# A minibinder against an S24/S26 peptidase domain

## The starting design

The target is a peptidase S24/S26A/S26B/S26C domain-containing protein from Gammaproteobacteria, and the binder is an 82-residue minibinder. All structures here come from models, and the effects on binding are predicted from those models rather than measured.

Target sequence: MNRDNVNKIDLNQLLIKHPYATYILRVSGESMKDGRINDGNIIIVDSAKEPTHGDIVVAAINGEFTVKKLQLHPRLALIPMNPDYNHIYLDSLGDIDNNIIFGVVTHSIEKIS

Starting binder: MSRRRRRRSLLEEIVRDGDGVRSIQFADPERGVSGEVVRQPDGTFVVRVRRPDEPEEVRTLRNAQELVAFRRALAAELEAAQ

Predicted starting complex, target first:
């Protein structure tokens, strides 16, 4: 019984702290590739985690999801981790704390082969 | 002038970037709830939610803000079911 379980890794226990609030997303786009989130990657998103400065977040902007780094200072912004893309300044969008942040990215998983 | 157009409005930046969530999967084994969200070619999202002893719920959401609202409603449902 326990010998079979000793050699198995439970990825849910390793990766997921809040199962009731955790979502597995497949992403697309190039704006995050310097942050090692590439087109087609799978990301694990924890919606129970409070977003803080420097977190990578999934946010709803103009009807679309985007995956960016959260900057709280000097200005509230979503920062792409690809220098070819522009910052998105949230302090010009009005009430940004309501329905913008889907959750905090805790892991990025890429299929190598 | 062309450099200014390459760094255009917030909407143009998001659309041109092509960033997006293509699909979402979720599961709460303790409550027996699972499902997925799949982005459609027209930019909407089809949500499927499976709950114990109930028919599969299927909804179409119009945009990412509706997905954030859906997530919040689902989290509240799951927390209340503890």
């Amino acid at each position: 019984m326990n010998r079979d379980n000793v050699n198995k890794i439970d990825l849910n226990q390793l990766l997921i702290k809040h199962p009731y609030a955790t979502y597995i997303l497949r992403v697309s786009g190039e704006s995050m590739k310097d942050g090692r989130i590439n087109d087609g990657n799978i990301i694990i998103v924890d919606s129970a985690k409070e977003p803080t400065h420097g977190d990578i977040v999934v946010a709803a902007i103009n009807g679309e999801f985007t995956v960016k780094k959260l900057q709280l200072h000097p200005r509230l912004a979503l920062i792409p981790m690809n220098p070819d893309y522009n910052h998105i300044y949230l302090d010009s969008l009005g009430d940004i704390d309501n329905n913008i942040i889907f959750g905090v990215v805790t892991h990025s998983i890429e299929k190598i082969s | 002038m062309s450099r200014r157009r390459r760094r255009r409005s917030l909407l143009e930046e998001i659309v041109r970037d092509g960033d997006g969530v293509r699909s979402i999967q979720f599961a709460d084994p303790e409550r027996g709830v699972s499902g997925e969200v799949v982005r459609q070619p027209d930019g909407t999202f089809v949500v499927r939610v499976r709950r114990p002893d109930e028919p599969e719920e299927v909804r179409t959401l119009r945009n990412a803000q509706e997905l954030v609202a859906f997530r919040r409603a689902l989290a509240a449902e799951l927390e209340a079911a503890q």

The binder meets the target in three places. Its strand 1 pairs with a target strand through backbone hydrogen bonds to I24, R26 and S28. Helix 1 rests against target I61, N62, Y85, N86, I88 and L93, and binder D19, in the following loop, forms a salt bridge with target K68. Helix 2 covers a largely aromatic patch formed by target Y23, F65 and F102.

Each variant is built on the best design so far, the current lead, and compared with it. At first, that is the starting design.

## Strand 1 and helix 1

With G20Q, predicted target engagement is comparable to that of the current lead. Position 20 opens strand 1 and hydrogen-bonds to target S28 through its backbone. Glutamine keeps that arrangement and adds no contact, so the side chain seems to contribute little. The lead retains glycine.

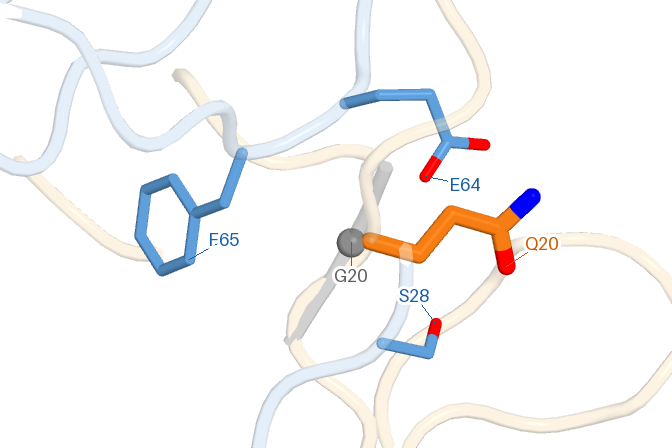
G20Q near target S28, E64 and F65, with the old side chain in gray, the new one in orange and target residues in blue. Dashes in these pictures mark polar contacts in a single prediction; only those that persist from model to model count as bonds in the text.

Introduced into this binder, D17Q is a predicted improvement for binding. The aspartate, at the end of helix 1, touches only target Y85. Glutamine lies against target K68, P80, Y85 and I88, hydrogen-bonds to the backbone of N86, and uses its own backbone to bond with K68. Nearby, binder E13 and R16 gain hydrogen bonds to the backbone of target N86 and D84, respectively.

Glutamine is longer than aspartate and can donate hydrogen bonds as well as accept them, which probably helps it seat this end of the helix. The variant becomes the current lead.

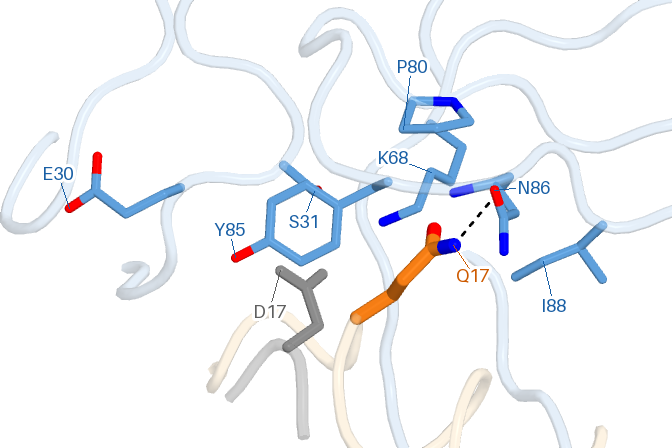
D17Q among target K68, P80, Y85, N86 and I88.

I14Y renders the binder less potent in the prediction. The isoleucine, in helix 1, fits against nonpolar target I61, I88 and L93. Tyrosine instead lies against target T66 and K68, hydrogen-bonding to the latter, while binder E13 and R16 lose their bonds to the target backbone. The larger ring appears to displace the helix at a cost the new bond does not repay. Isoleucine stays.

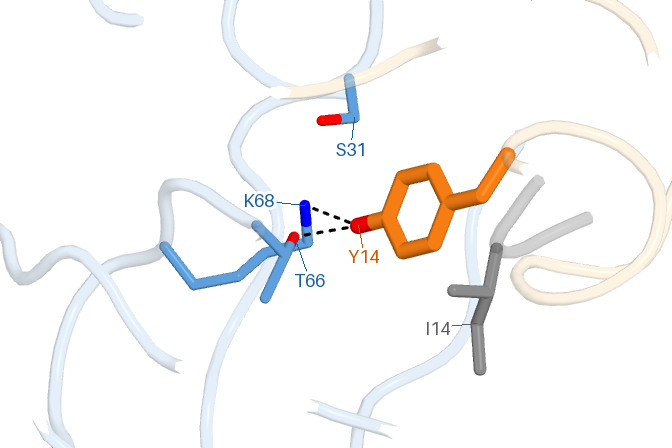
I14Y with target S31, T66 and K68, the old binder overlaid on the new pose.

For E13W, modelled engagement falls far below that of the current lead. The glutamate rests on target N86 and bonds to its backbone, whereas tryptophan finds no stable contact. Binder I14 also loses target I61, and Q17 loses its bond to target K68. A bulky ring seems a poor substitute for a flexible polar group here, and the mutation is dropped.

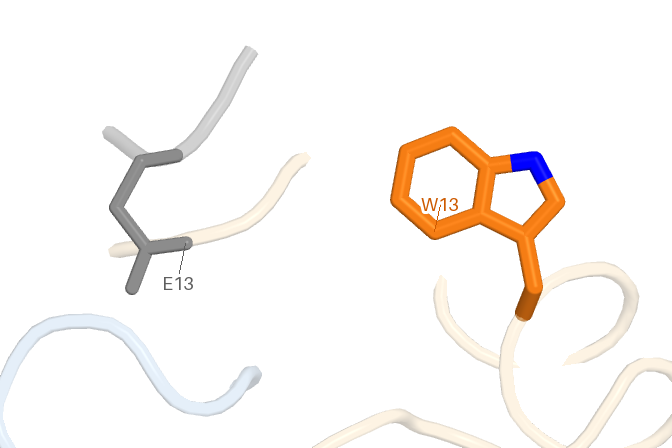
E13W, with the old binder overlaid on the new pose and no target residue near enough to draw.

## Along both helices and the paired strand

Introduced into helix 2, R71N is a major predicted setback. The arginine lies against target Y23, S47 and F102, with hydrogen bonds to S47 and the F102 backbone. With asparagine, the model cannot place the binder reliably, so there are no new contacts to interpret. A short polar side chain may simply cover the aromatic rings poorly. The lead is unchanged.

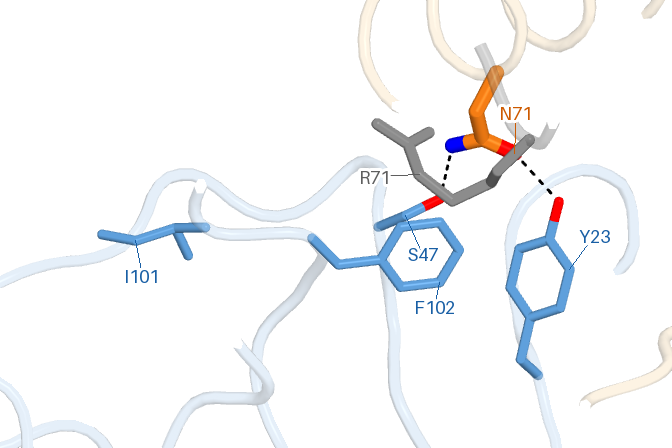
R71N beside target Y23, S47, I101 and F102.

S23I makes the binder a weaker predicted partner. The serine, in strand 1, pairs backbone to backbone with target R26, but isoleucine only grazes target I24, L25 and R26. Binder G20 and R22 lose their pairing too, although D19 gains a backbone bond to target S28. Isoleucine usually suits strands, so the likely problem is local: its bulk may hinder the two strands from lining up. Serine is kept.

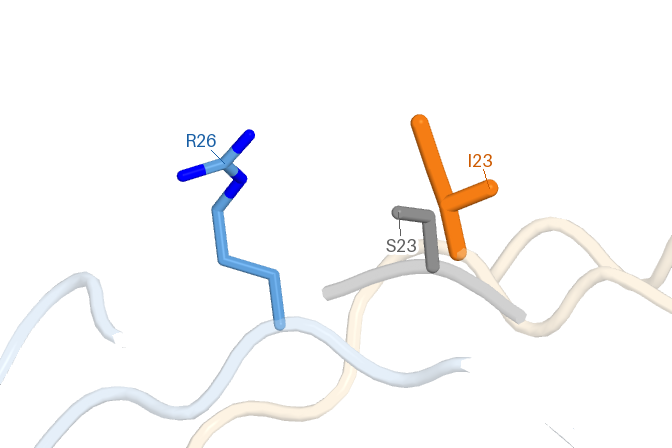
S23I next to target R26.

Under Q17Y, computed engagement is sharply reduced. Tyrosine holds none of glutamine's contacts with target K68, P80, Y85, N86 and I88, and binder E13 and I14 lose their hold on target N86 and I61. Taken with the original aspartate, this suggests that the site needs reach and flexibility, which a large rigid ring cannot supply. Q17 remains.

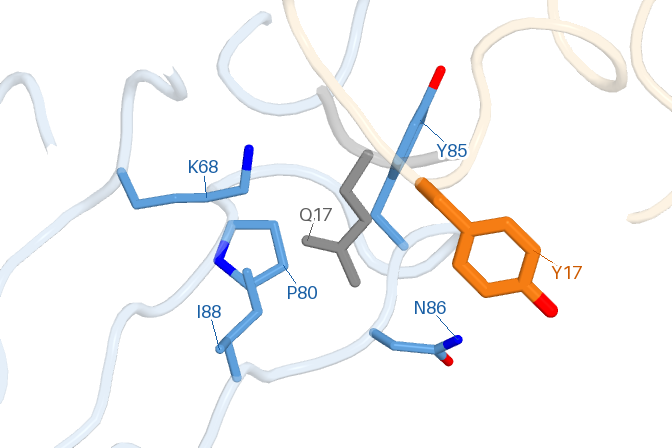
Q17Y with target K68, P80, Y85, N86 and I88.

In this binder, R22E is a predicted gain for binding. Both residues pair with the backbone of target R26, but glutamate adds a hydrogen bond to target S28. It also replaces a positive charge beside that target arginine with a negative one, which plausibly helps, although no salt bridge appears. Farther away, binder R72 bonds to target N99. The current lead now carries D17Q/R22E.

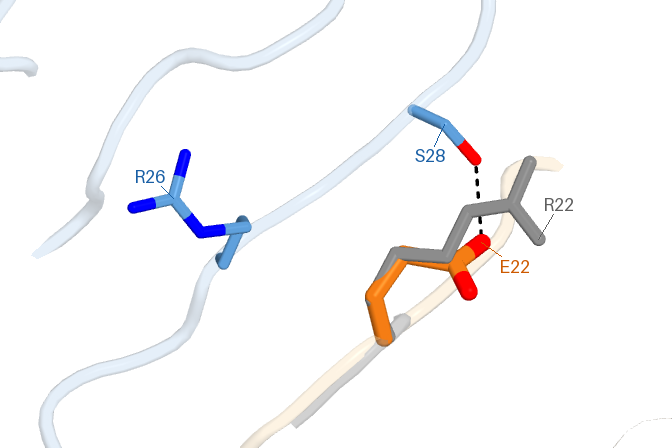
R22E alongside target R26 and S28.

On this new background, I14Y renders the binder far less potent by prediction. Isoleucine's packing against target I61 and I88 gives way to a glancing contact with I61 and N62. Binder E13 and R16 again lose their bonds to the target backbone, and Q17 leaves target P80. The ring's neighbours differ from before, but helix 1 loosens in both cases. The mutation is discarded.

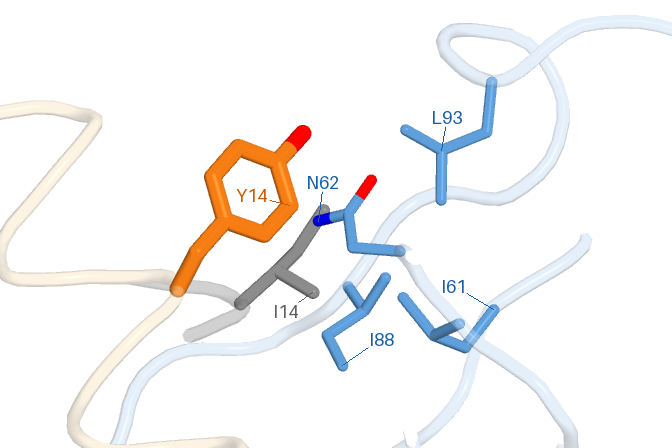
I14Y near target I61, N62, I88 and L93.

With I14Y/R31F, predicted engagement is well below the current lead's. Tyrosine keeps target I88 but loses I61, and binder R16 comes away from target D84 and Y85. In a binder loop, R31 only brushes target Y20, and phenylalanine makes no lasting contact. I14Y alone is enough for a large predicted loss, so we learn little about R31F except that it offers no rescue. Neither is kept.

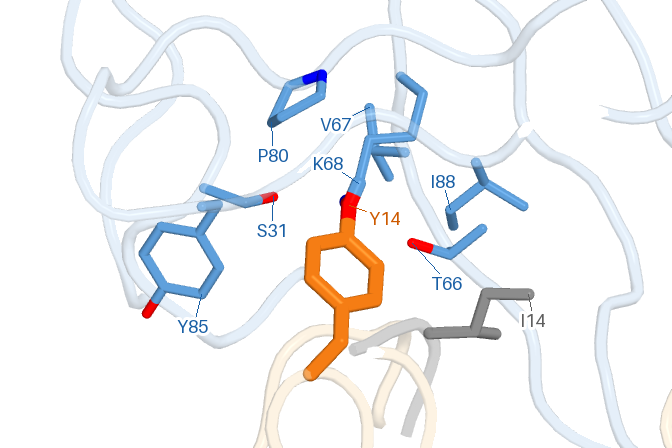
I14Y with target T66, K68, Y85 and I88 among the residues drawn, the old binder overlaid on the new pose.

## The aromatic patch and its surroundings

Introduced together, R39K/L67W are a large setback for predicted binding. In strand 2, lysine fails to keep the arginine's salt bridge with target E64, despite having the same charge. In helix 2, leucine touches target F65, while tryptophan spreads across Y23, F65 and F102. Binder E79 loses target Y20. The missing salt bridge or crowding by the ring could be responsible, and the variant cannot separate them. Both are set aside.

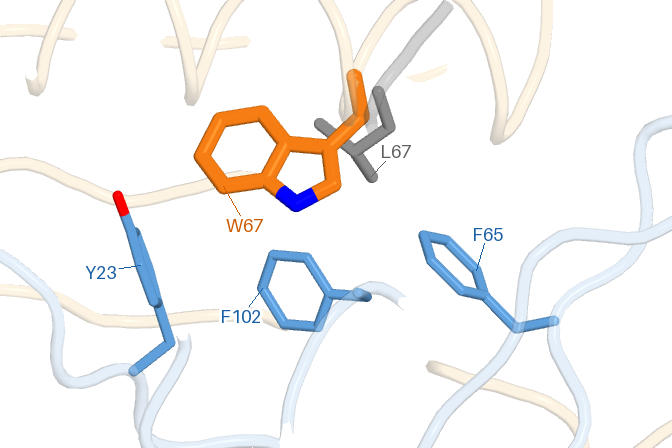
L67W against target Y23, F65 and F102.

I24V leaves the binder less potent in the model. From strand 1, isoleucine reaches target Y23, L25 and F102. Valine, one carbon smaller, keeps Y23 and L25 but falls short of F102, and binder E79 again loses target Y20. The extra carbon probably helps fill this nonpolar space, and the lead retains it.

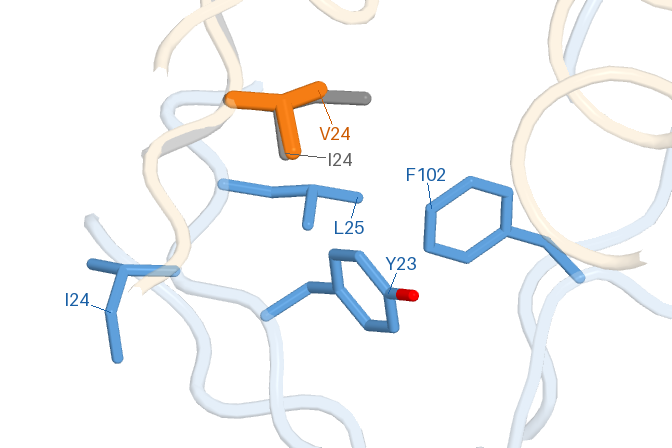
I24V with target Y23, I24, L25 and F102.

For F45M/R71K, expected engagement drops steeply. The phenylalanine in strand 3 rests against target F65, which methionine hardly reaches. Lysine preserves the arginine's packing and its bond to the backbone of target F102, but loses the bond to S47. Binder I24 and L78 also lose target F102 and Y20, respectively. Thinner aromatic packing may explain the result, but neither mutation is isolated, and neither is carried forward.

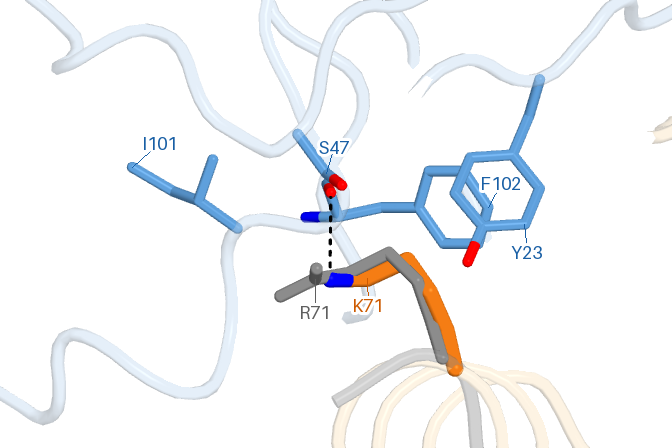
R71K near target Y23, S47, I101 and F102.

Placed in this binder, R16V/Q25L is a severe predicted setback. In the lead, R16 of helix 1 bonds to the backbone of target D84 and rests on Y85, while Q25 of strand 1 pairs with target I24. The variant yields no trustworthy pose. Valine lacks arginine's reach and is a poor helix former, but without a structure the cause stays open. The lead stands.

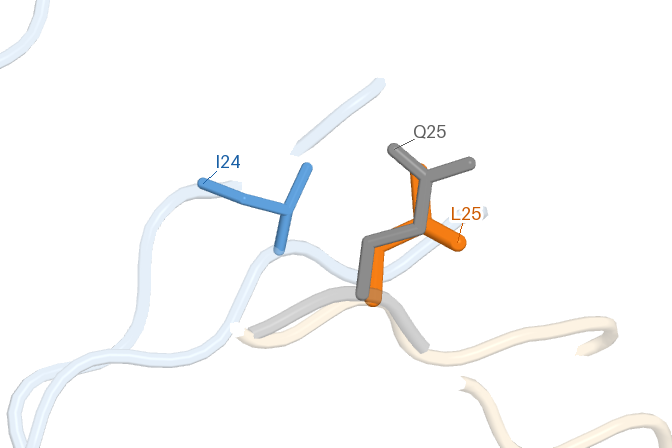
Q25L opposite target I24.

N63D/R71L renders the binder more potent by prediction. In the loop before helix 2, aspartate touches target G63 just as asparagine does. Leucine gives up the arginine's bonds to target S47 and F102, but still packs against Y23 and F102, and its backbone bonds to Y23. Binder Q65, V68 and D28 gain contacts with target I61, F65 and P19, respectively, while binder I24 loses F102.

Leucine may suit the aromatic rings better than arginine, asparagine or lysine, and aspartate may stabilize the start of the helix. Neither mutation is tested alone, so the credit belongs to the pair, and both enter the current lead.

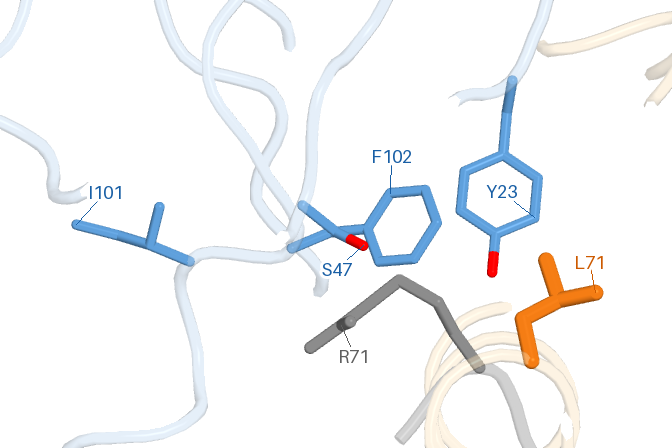
R71L with target Y23, S47, I101 and F102.

## The end of helix 1

With R16A/Q17D, predicted engagement is reduced relative to the current lead. Alanine loses the arginine's contacts with target D84 and Y85. Aspartate returns to touching only target Y85, giving up glutamine's wider network, and binder E13 lets go of target N86. This fits the earlier preference for glutamine, though the share due to R16A is unknown. Both are left out.

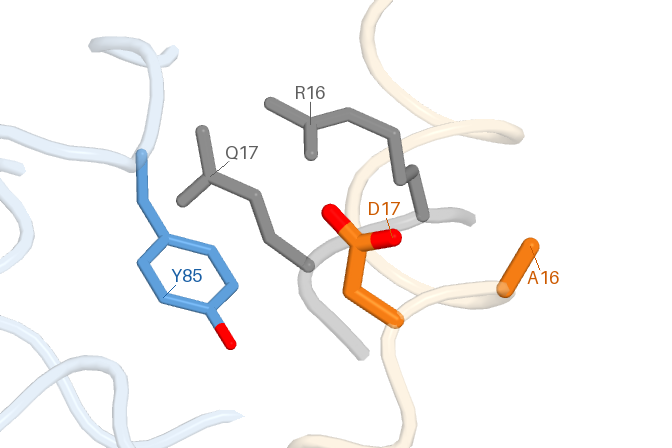
R16A/Q17D near target Y85, the old binder overlaid on the new pose.

## What the target asks of a binder

The best design overall carries D17Q/R22E/N63D/R71L. Its predicted binding is far better than that of the start, and its interface is modelled with confidence.

Final binder: MSRRRRRRSLLEEIVRQGDGVESIQFADPERGVSGEVVRQPDGTFVVRVRRPDEPEEVRTLRDAQELVAFLRALAAELEAAQ

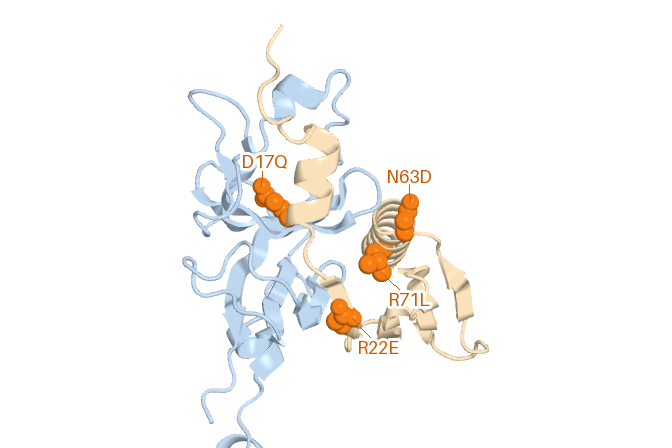
The final complex, with the target in pale blue, the binder in pale orange and side chains that differ from the start as orange spheres.

On helix 1, the predictions favor a compact nonpolar residue, I14, against target I61 and I88. Around it they favor flexible polar side chains, E13, Q17 and probably R16, that reach the target backbone at D84 and N86.

On strand 1, they favor intact pairing with target I24, R26 and S28, a small serine at binder position 23, and glutamate at 22 to bond with target S28. Position 20 accepts glycine or glutamine.

Over target Y23, F65 and F102, they favor nonpolar cover of moderate size: isoleucine over valine at binder position 24, and L71 together with D63. Binder F45 and L67 also line this patch, but are changed only alongside other mutations, so their individual importance is uncertain.

The predictions argue against large aromatic rings at binder positions 13, 14 and 17, isoleucine at 23, and asparagine at 71.